Side-chain replacements in an antibody against a DUF4939 domain-containing protein

The target is a DUF4939 domain-containing protein from Cyprinoidei, represented by this sequence: MARPASFSGEAALCSGFLLQCSLYLEMQPHLFVTDRAKVSFIISLLSGRALQWAEALWTAQSPQIHSLEGFVKHFREVFGQSTTE

The starting antibody Fv, with heavy (H:) and light (L:) chains each numbered sequentially, is: VH: EVQLVESGGGVVQPGRSLRLSCAASEFTFSDYNMHWVRQAPGKGLEWVALIFSDGSKKYYADSVKGRFTISRDNSKNTLYLQMNSLRAEDTAVYYCARFTYFSPDYEEDRDVWGQGTTVTVSS VL: EIVMTQSPAFMSATPGDKVNISCKASQDVLHLVNWYQQKPGEAAIFIIQESKILLPGISPRFSGSGYGTDFTLTINNIESEDAAYYFCLQIFSKPWTFGGGTKVEIK

Computed backbone of the complex, before any changes:
Amino acid sequence: MARPASFSGEAALCSGFLLQCSLYLEMQPHLFVTDRAKVSFIISLLSGRALQWAEALWTAQSPQIHSLEGFVKHFREVFGQSTTE
Amino acid sequence: EVQLVESGGGVVQPGRSLRLSCAASEFTFSDYNMHWVRQAPGKGLEWVALIFSDGSKKYYADSVKGRFTISRDNSKNTLYLQMNSLRAEDTAVYYCARFTYFSPDYEEDRDVWGQGTTVTVSS
Amino acid sequence: EIVMTQSPAFMSATPGDKVNISCKASQDVLHLVNWYQQKPGEAAIFIIQESKILLPGISPRFSGSGYGTDFTLTINNIESEDAAYYFCLQIFSKPWTFGGGTKVEIK
């Protein structure tokens, strides 16, 4: 499966990016054993404003960066198109 | 309950050194980045320094860079601030702090500040 | 480093008033601005996370808004217990920087 394209913060692309990340992670469970590894993978695909945001989370050492579910929820709140999520 | 207790403050002359300590309890200290923040008498807050949870990276405010060194000992749950070449403008209450994000899913994901330790630098 | 400019530096309010405190960043910080309340002789209390998220135990009279460079802390129906210094903090980039603070007094 092809590696997901990088994400720089465009709201219209947020849901598609997360879906591609989810599918990539599910297809390779032996590479991504922990939530920390999965979150680190998603961060490795970030650029621009999205990467700047992720760096702020590392500085804060938020528990969300160690939980895939929490990270994705917060990521959608920050970069997603609003109101239905 | 999560606690941070600072110690090591005092009155010193300019050019001298002090070492502050911050004892952490009731949380997994080694999981968290730790910070020092200070507040001069009658003034606002100033962020001073940050050390990553594993000690791998350290960052400083420009006002203290080169004079202060942040460190930690995860086996003792203790954060340190070595303050060299102290100046009158370093006079402040120094707070040890854990800055984290609140999440509804993680009740322990909130900022924790110590009570502070006072450093007075005067001739 | 990013400069956070708060205004006003000082204000006086009457119980029941709606109060707005402004915090302006010298560059785009996304929504990554936190707000703190500090009463005299006390450590600061975290009240608003990431521009708008109200912390548990904080009165719903407090709210926040903003994105990019312009941020506002709002206190609706202000009460005498709200007299304090208020500080914004940008957490977008190191070094982290606080605003200069806004002292709110209640008549």
């Amino acid at each position: 499966m092809a590696r997901p394209a990088s994400f720089s913060g465009e709201a219209a692309l947020c849901s598609g990016f997360l879906l591609q990340c989810s599918l990539y992670l599910e297809m390779q469970p032996h590479l991504f054993v922990t939530d920390r590894a999965k979150v680190s993978f998603i961060i490795s695909l970030l650029s621009g404003r999205a990467l700047q945001w992720a760096e702020a989370l590392w500085t804060a050492q938020s528990p969300q960066i160690h939980s895939l579910e929490g990270f994705v929820k917060h990521f959608r709140e920050v970069f997603g198109q609003s109101t239905t999520e | 309950e999560v606690q941070l207790v600072e110690s090591g403050g005092g009155v010193v002359q300019p050019g001298r050194s002090l070492r502050l300590s911050c004892a952490a309890s009731e949380f997994t200290f080694s999981d968290y980045n730790m910070h020092w923040v200070r507040q001069a008498p009658g003034k606002g807050l100033e962020w001073v320094a940050l050390i990553f949870s594993d000690g791998s990276k350290k960052y400083y405010a420009d006002s203290v860079k080169g004079r202060f060194t942040i460190s930690r000992d995860n086996s003792k749950n203790t954060l340190y601030l070595q303050m060299n070449s102290l100046r009158a403008e370093d006079t402040a209450v120094y707070y040890c702090a854990r800055f984290t994000y609140f999440s509804p899913d993680y009740e322990e994901d909130r900022d924790v500040w110590g009570q502070g330790t006072t450093v007075t630098v005067s001739s | 480093e990013i400069v956070m400019t708060q205004s006003p530096a000082f204000m006086s309010a009457t119980p029941g008033d709606k109060v707005n405190i402004s915090c302006k960043a010298s560059q785009d910080v996304l929504h990554l601005v936190n707000w703190y309340q500090q009463k005299p002789g006390e450590a600061a209390i975290f009240i608003i996370q990431e521009s708008k998220i109200l912390l548990p135990g904080i009165s719903p009279r407090f709210s926040g808004s903003g994105y990019g460079t312009d941020f506002t802390l709002t206190i609706n129906n202000i009460e005498s217990e709200d007299a304090a210094y208020y500080f914004c903090l940008q957490i977008f980039s190191k070094p982290w920087t606080f605003g200069g603070g806004t002292k709110v007094e209640i008549k």

All structures and effects on binding described here come from computation, and none has been measured.

1. L:Trp96→Thr is expected to hurt binding relative to the starting design, which is the first parent. In the parent, this CDR-L3 tryptophan rests against the target's Thr59. With threonine, the antibody cannot be placed reliably on the target, perhaps because so short a side chain cannot supply the broad packing surface of an indole ring.

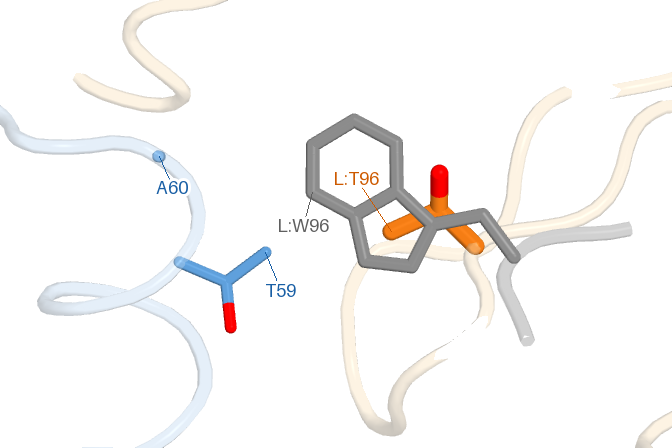
L:Trp96→Thr overlaid on the parent's pose near target Thr59 and Ala60, with the old side chain gray, the new one orange and target residues blue. Throughout, dashed lines are the polar contacts of just the one model drawn; a bond that most other predictions lack is treated as absent in the text.

2. H:Phe99→Leu is expected to make little difference. Either side chain at this CDR-H3 position only grazes the target's Ala60, which suggests that the aromatic ring contributes little directly. Nearby, H:Tyr101 loses its packing against target His74 at no evident cost. The parent is kept.

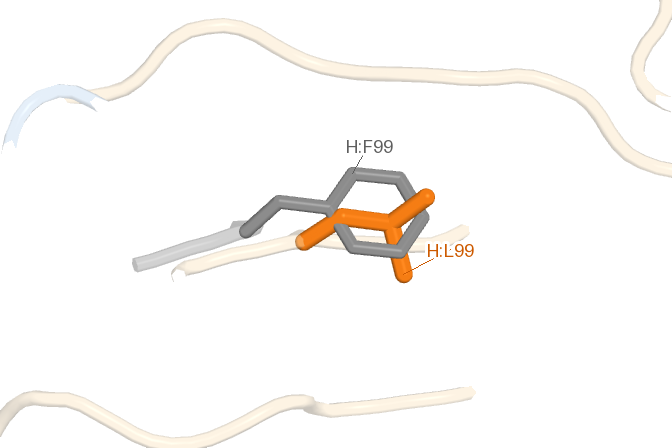
H:Phe99→Leu, with no target residue near enough to be shown.

3. Together, H:Asp31→Thr + L:Glu50→Trp are expected to hurt. The parent's H:Asp31, in CDR-H1, hydrogen-bonds through its backbone to target Gln61, while L:Glu50, in CDR-L2, hydrogen-bonds to target His74. The variant has no dependable binding geometry. A backbone bond can survive a change of side chain, so the bulky tryptophan is the likelier cause, though the pair does not establish this.

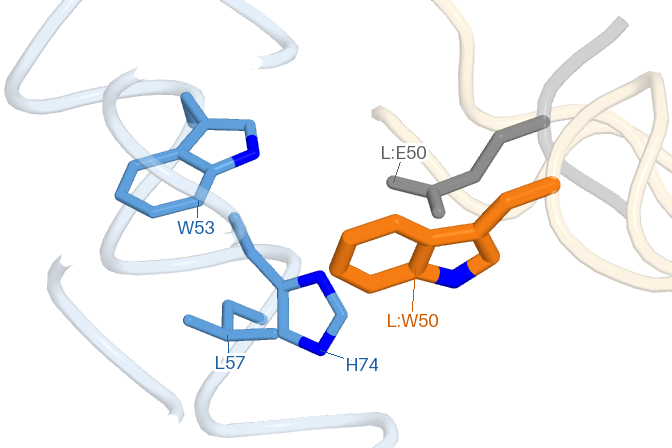
L:Glu50→Trp beside target Trp53, Leu57 and His74.

4. L:Lys94→Arg keeps a positive charge in CDR-L3 and is expected to hurt. The lysine both hydrogen-bonds to the target's Thr59 and packs against it, whereas the arginine variant gives no convincing complex. Arginine's wide, flat guanidinium group may fit poorly where lysine's compact amino group sits.

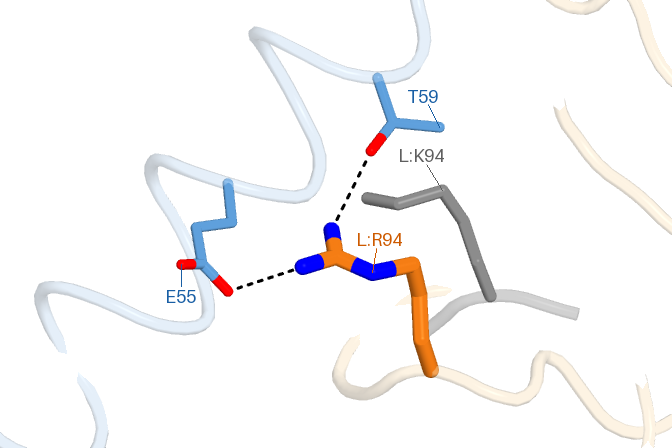
L:Lys94→Arg with target Glu55 and Thr59.

5. In CDR-H3, H:Tyr101→Arg is expected to hurt. The tyrosine lies against the target's Leu57, Ser62 and His74, but the variant's position is too uncertain for new contacts to be assigned. One plausible reading is that this partly nonpolar patch offers too little compensation for burying a positive charge.

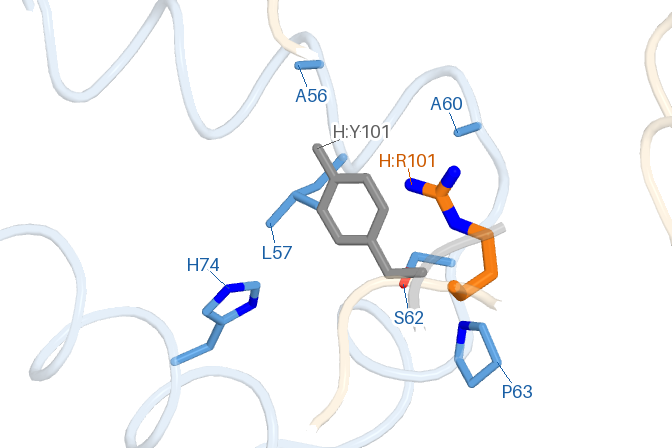
H:Tyr101→Arg among target residues including Leu57, Ala60, Ser62 and His74.

6. The pair H:Asp109→Val + L:Ile91→Leu is expected to hurt. In the parent, H:Asp109 of CDR-H3 has no lasting contact with the target, and L:Ile91 of CDR-L3 only brushes target Ala56. The variant has no well-defined placement, a result that these sparse contacts do not explain.

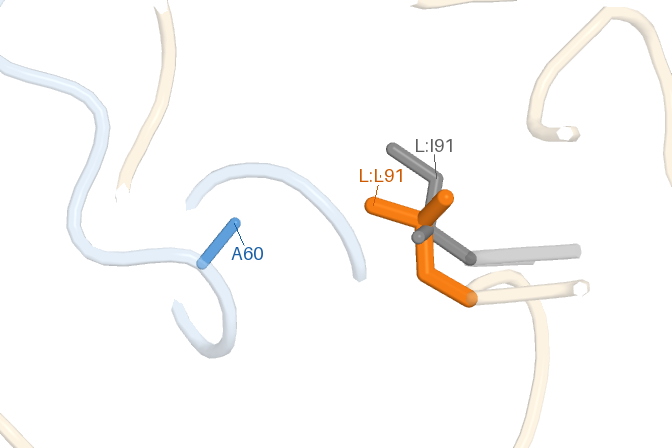
L:Ile91→Leu near target Ala60.

7. Two CDR-H3 replacements, H:Ser103→Ala + H:Asp105→Glu, are expected to hurt. The original residues just reach the target's Gln64 and Lys73, respectively. Removing a hydroxyl and lengthening an acidic side chain leaves the arrangement of the complex in doubt, and such marginal contacts give no clear reason why.

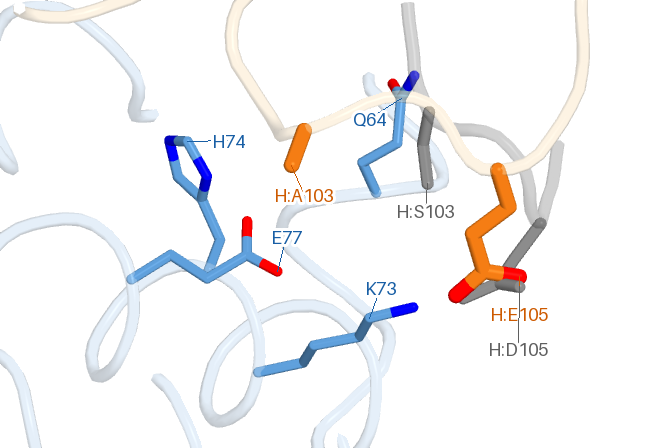
H:Ser103→Ala + H:Asp105→Glu with target Gln64, Lys73, His74 and Glu77.

8. For L:Asp28→Gly + L:Trp96→Ala, the expectation is that binding is hurt. The pair removes the CDR-L1 carboxylate that forms a salt bridge with target Arg49, along with the ring that covers target Thr59, and no reliable complex emerges. This agrees with variant 1 on shrinking L:Trp96, although the two losses cannot be weighed separately here.

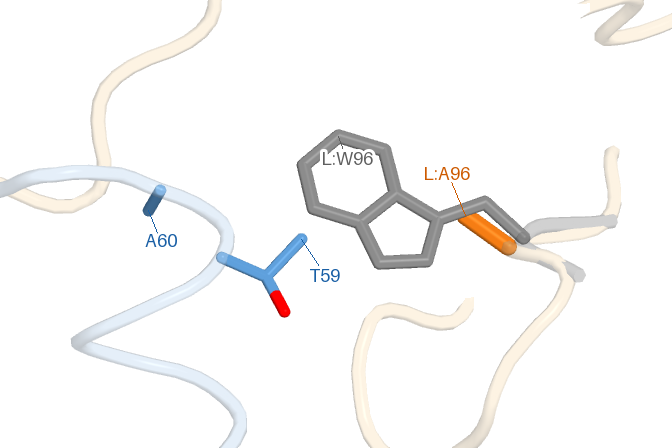
L:Trp96→Ala overlaid on the parent's pose, next to target Thr59 and Ala60.

9. On its own, L:Glu50→Leu is expected to hurt. Leucine's side chain cannot reproduce the glutamate's hydrogen bond to target His74, and the antibody's placement becomes uncertain. Taken with variant 3, this suggests that a polar group suits the position better than a hydrophobic one, even with the target's Trp53 nearby.

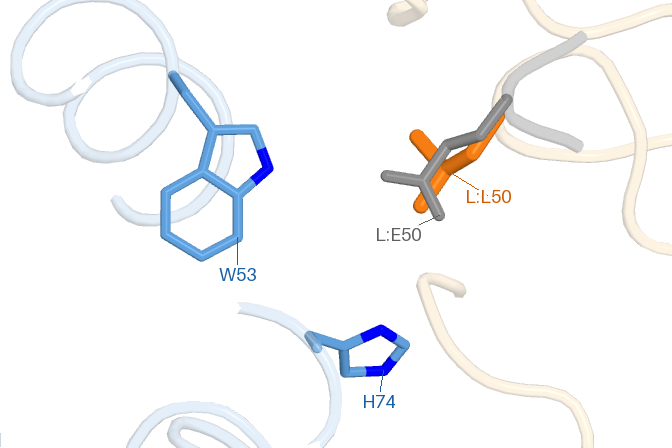
L:Glu50→Leu alongside target Trp53 and His74.

10. The combination H:His35→Ala + L:Asp28→Gln is expected to hurt. H:His35, in CDR-H1, makes only glancing contact with target Thr59, while L:Asp28 pairs with target Arg49. The variant's own contacts cannot be determined. Neutral glutamine cannot keep the salt bridge, which may matter, but removing the histidine ring could also disturb the antibody's internal packing.

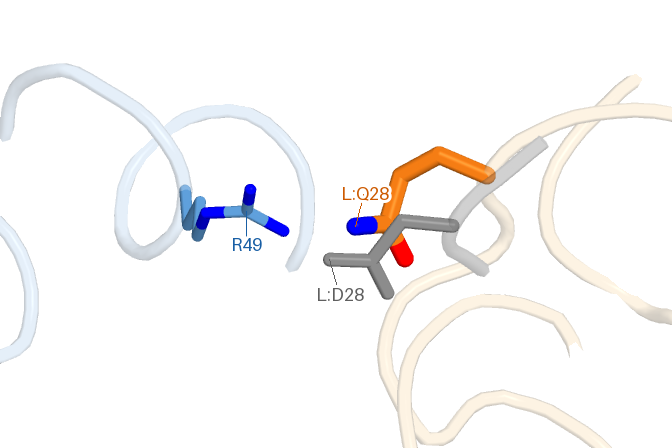
L:Asp28→Gln and target Arg49.

11. Essentially no change is expected from H:Asp105→Asn + L:Phe92→Ile. Asparagine skims the target's Lys73 as aspartate does, and isoleucine takes over the phenylalanine's packing against target Gln52 from CDR-L3. Neither the charge nor the aromatic ring appears essential in this combination. The starting design remains the parent.

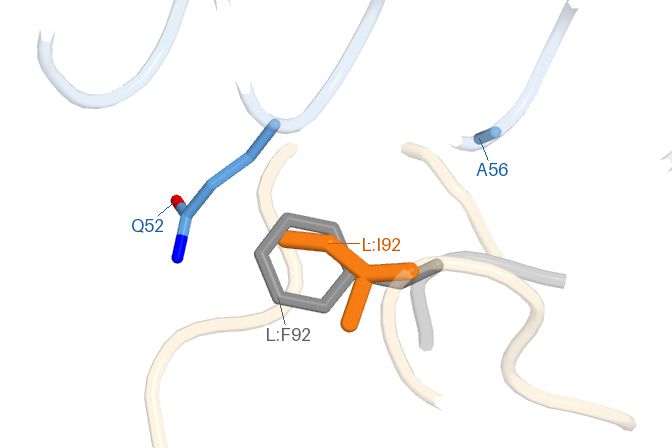
L:Phe92→Ile beside target Gln52 and Ala56.

12. Two CDR-H3 replacements, H:Tyr101→Leu + H:Asp109→Asn, are expected to help. Where tyrosine lies against the target's Leu57, Ser62 and His74, leucine packs against Ala60 and Ser62 and forms a backbone-to-backbone hydrogen bond with Ala60. H:Ser103 also gains packing against target Pro63. The smaller side chain may let the loop settle closer. H:Asn109, like the aspartate, has no persistent target contact, but it could affect the loop's shape, so the credit belongs to the pair. This variant becomes the parent.

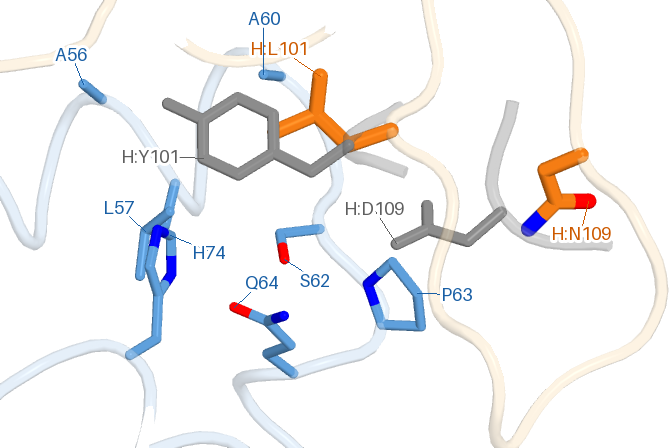
H:Tyr101→Leu + H:Asp109→Asn with target residues including Leu57, Ala60, Ser62, Pro63 and His74.

13. In CDR-L1, L:Leu30→Phe is expected to help. The current parent's leucine touches the target's Trp53 and Phe79. Phenylalanine keeps both contacts and also reaches Arg49 and Val78. Its larger, flat ring probably covers this aromatic and hydrophobic patch more fully, and such rings can also lie favorably against arginine. The replacement is carried forward into the new parent.

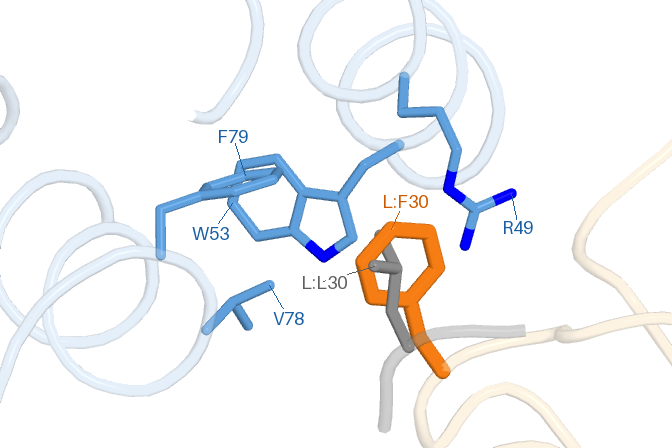
L:Leu30→Phe among target Arg49, Trp53, Val78 and Phe79.

14. H:Tyr32→Pro, in CDR-H1, is expected to hurt. Both residues only brush target Gln61, and the contacts change elsewhere. H:Leu101 loses its backbone bond to target Ala60 and its packing against Ala60 and Ser62, while L:Glu50 gains a hydrogen bond to Ser62. Proline's constrained backbone, or the missing tyrosine ring, may alter how CDR-H1 supports CDR-H3. The parent stays unchanged.

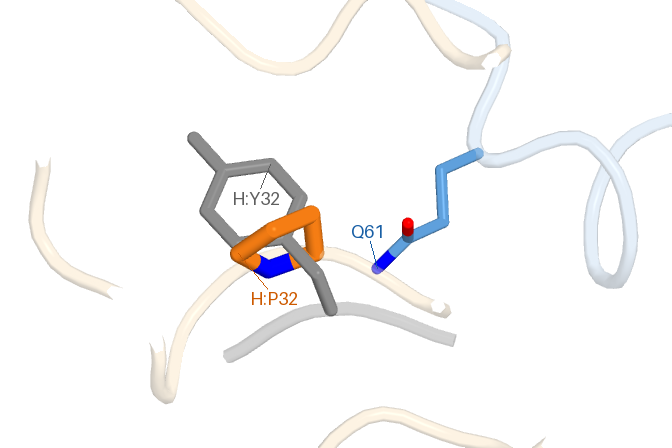
H:Tyr32→Pro near target Gln61.

15. Together, H:Leu101→Arg + L:Phe30→Met are expected to hurt badly. Arginine packs against target Gln61 and gives up leucine's contacts with Ala60 and Ser62, including the backbone bond. Methionine still touches the target's Arg49, Trp53 and Phe79 but misses Val78. Packing is also lost between H:Ser103 and target Pro63, and between L:Asp28 and target Arg49. Variant 5 casts suspicion on the arginine, although both replacements may contribute.

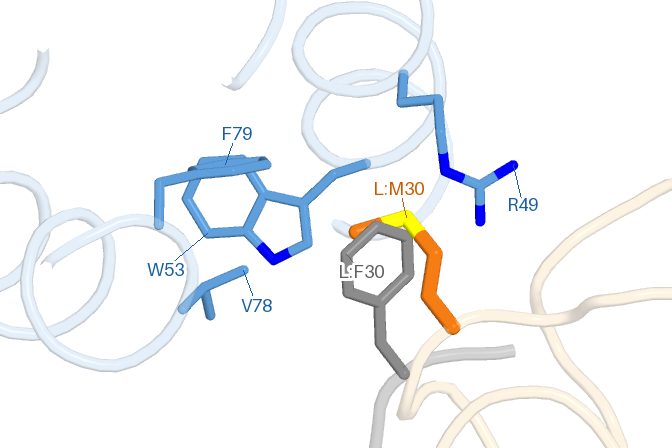
L:Phe30→Met with target Arg49, Trp53, Val78 and Phe79.

16. The pair H:Phe102→Val + L:Phe30→Val is expected to hurt severely. L:Val30 retains only target Arg49, losing Trp53, Val78 and Phe79. In CDR-H3, position 102 exchanges a faint contact with target Pro63 for packing against Gln64, and the antibody shifts on the target. H:Asn33 gains a hydrogen bond to the backbone of target Trp58 but loses one to Gln61, and H:Ser103 gains one to target Glu77. H:Leu101 picks up target Leu57 while losing its Ala60 bond and Ser62 packing. Valine may be too short to anchor CDR-L1, and the new contacts apparently do not make up for the losses.

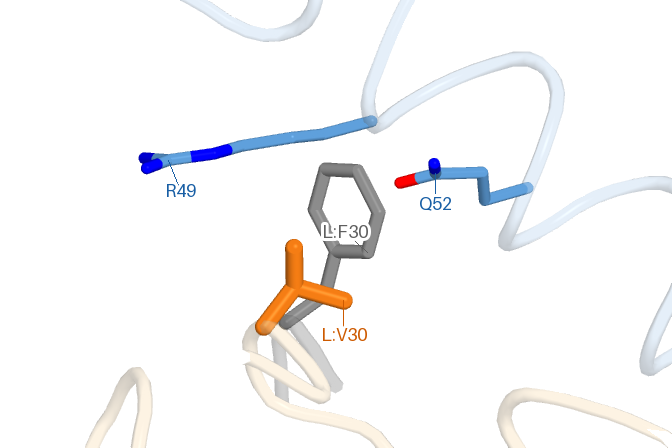
L:Phe30→Val near target Arg49 and Gln52, with the parent overlaid on the variant's pose.

17. The pair H:Phe102→Tyr + L:Phe92→Leu is expected to help. Tyrosine adds a hydroxyl but grazes target Pro63 just as phenylalanine does, and leucine preserves the packing against target Gln52. These unchanged contacts neither explain the gain nor show which replacement supplies it. Both are carried forward.

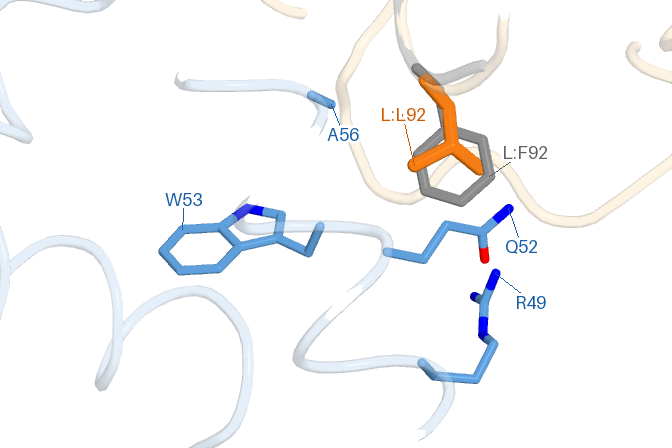
L:Phe92→Leu with target Arg49, Gln52, Trp53 and Ala56.

The best design overall is variant 17, which carries H:Tyr101→Leu + H:Phe102→Tyr + H:Asp109→Asn + L:Leu30→Phe + L:Phe92→Leu. It is predicted to bind far better than the starting design, and its interface is modelled with moderate confidence.

Its sequence is: VH: EVQLVESGGGVVQPGRSLRLSCAASEFTFSDYNMHWVRQAPGKGLEWVALIFSDGSKKYYADSVKGRFTISRDNSKNTLYLQMNSLRAEDTAVYYCARFTLYSPDYEENRDVWGQGTTVTVSS VL: EIVMTQSPAFMSATPGDKVNISCKASQDVFHLVNWYQQKPGEAAIFIIQESKILLPGISPRFSGSGYGTDFTLTINNIESEDAAYYFCLQILSKPWTFGGGTKVEIK

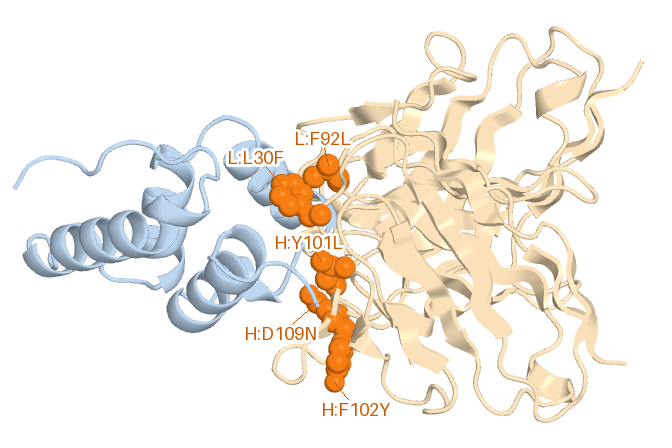
The whole final complex, with the target pale blue, the antibody pale orange and the side chains that differ from the start as orange spheres.

Against this target, the predictions favor a hold on two main areas. One is the helical surface formed by the target's Arg49, Trp53, Val78 and Phe79. Phenylalanine at L:30 covers it most fully among the residues tried, with aspartate at L:28 pairing with Arg49. The other runs from target Thr59 to Pro63. There, the favored design has an uncharged leucine at H:101, introduced together with H:Asn109, whose backbone bonds to Ala60. Target Thr59 is best met by lysine at L:94 and the large ring of L:Trp96, while H:Asn33 bonds to its backbone. H:Asp31 and H:Asn33 engage target Gln61, and H:Ser103 and H:Tyr106 cover Pro63.

Around these areas, the predictions favor keeping glutamate at L:50, although it is L:His31 that hydrogen-bonds to target His74 in the final design. Position L:92 accepts several hydrophobic side chains against target Gln52, with leucine favored in combination with H:Tyr102. The choices to avoid are arginine at H:101 or L:94, small residues at L:96, hydrophobic ones at L:50 and proline at H:32. Replacing the ring at L:30 with methionine or valine, or removing the charge at L:28, also looks unfavorable, though that evidence comes only from paired replacements.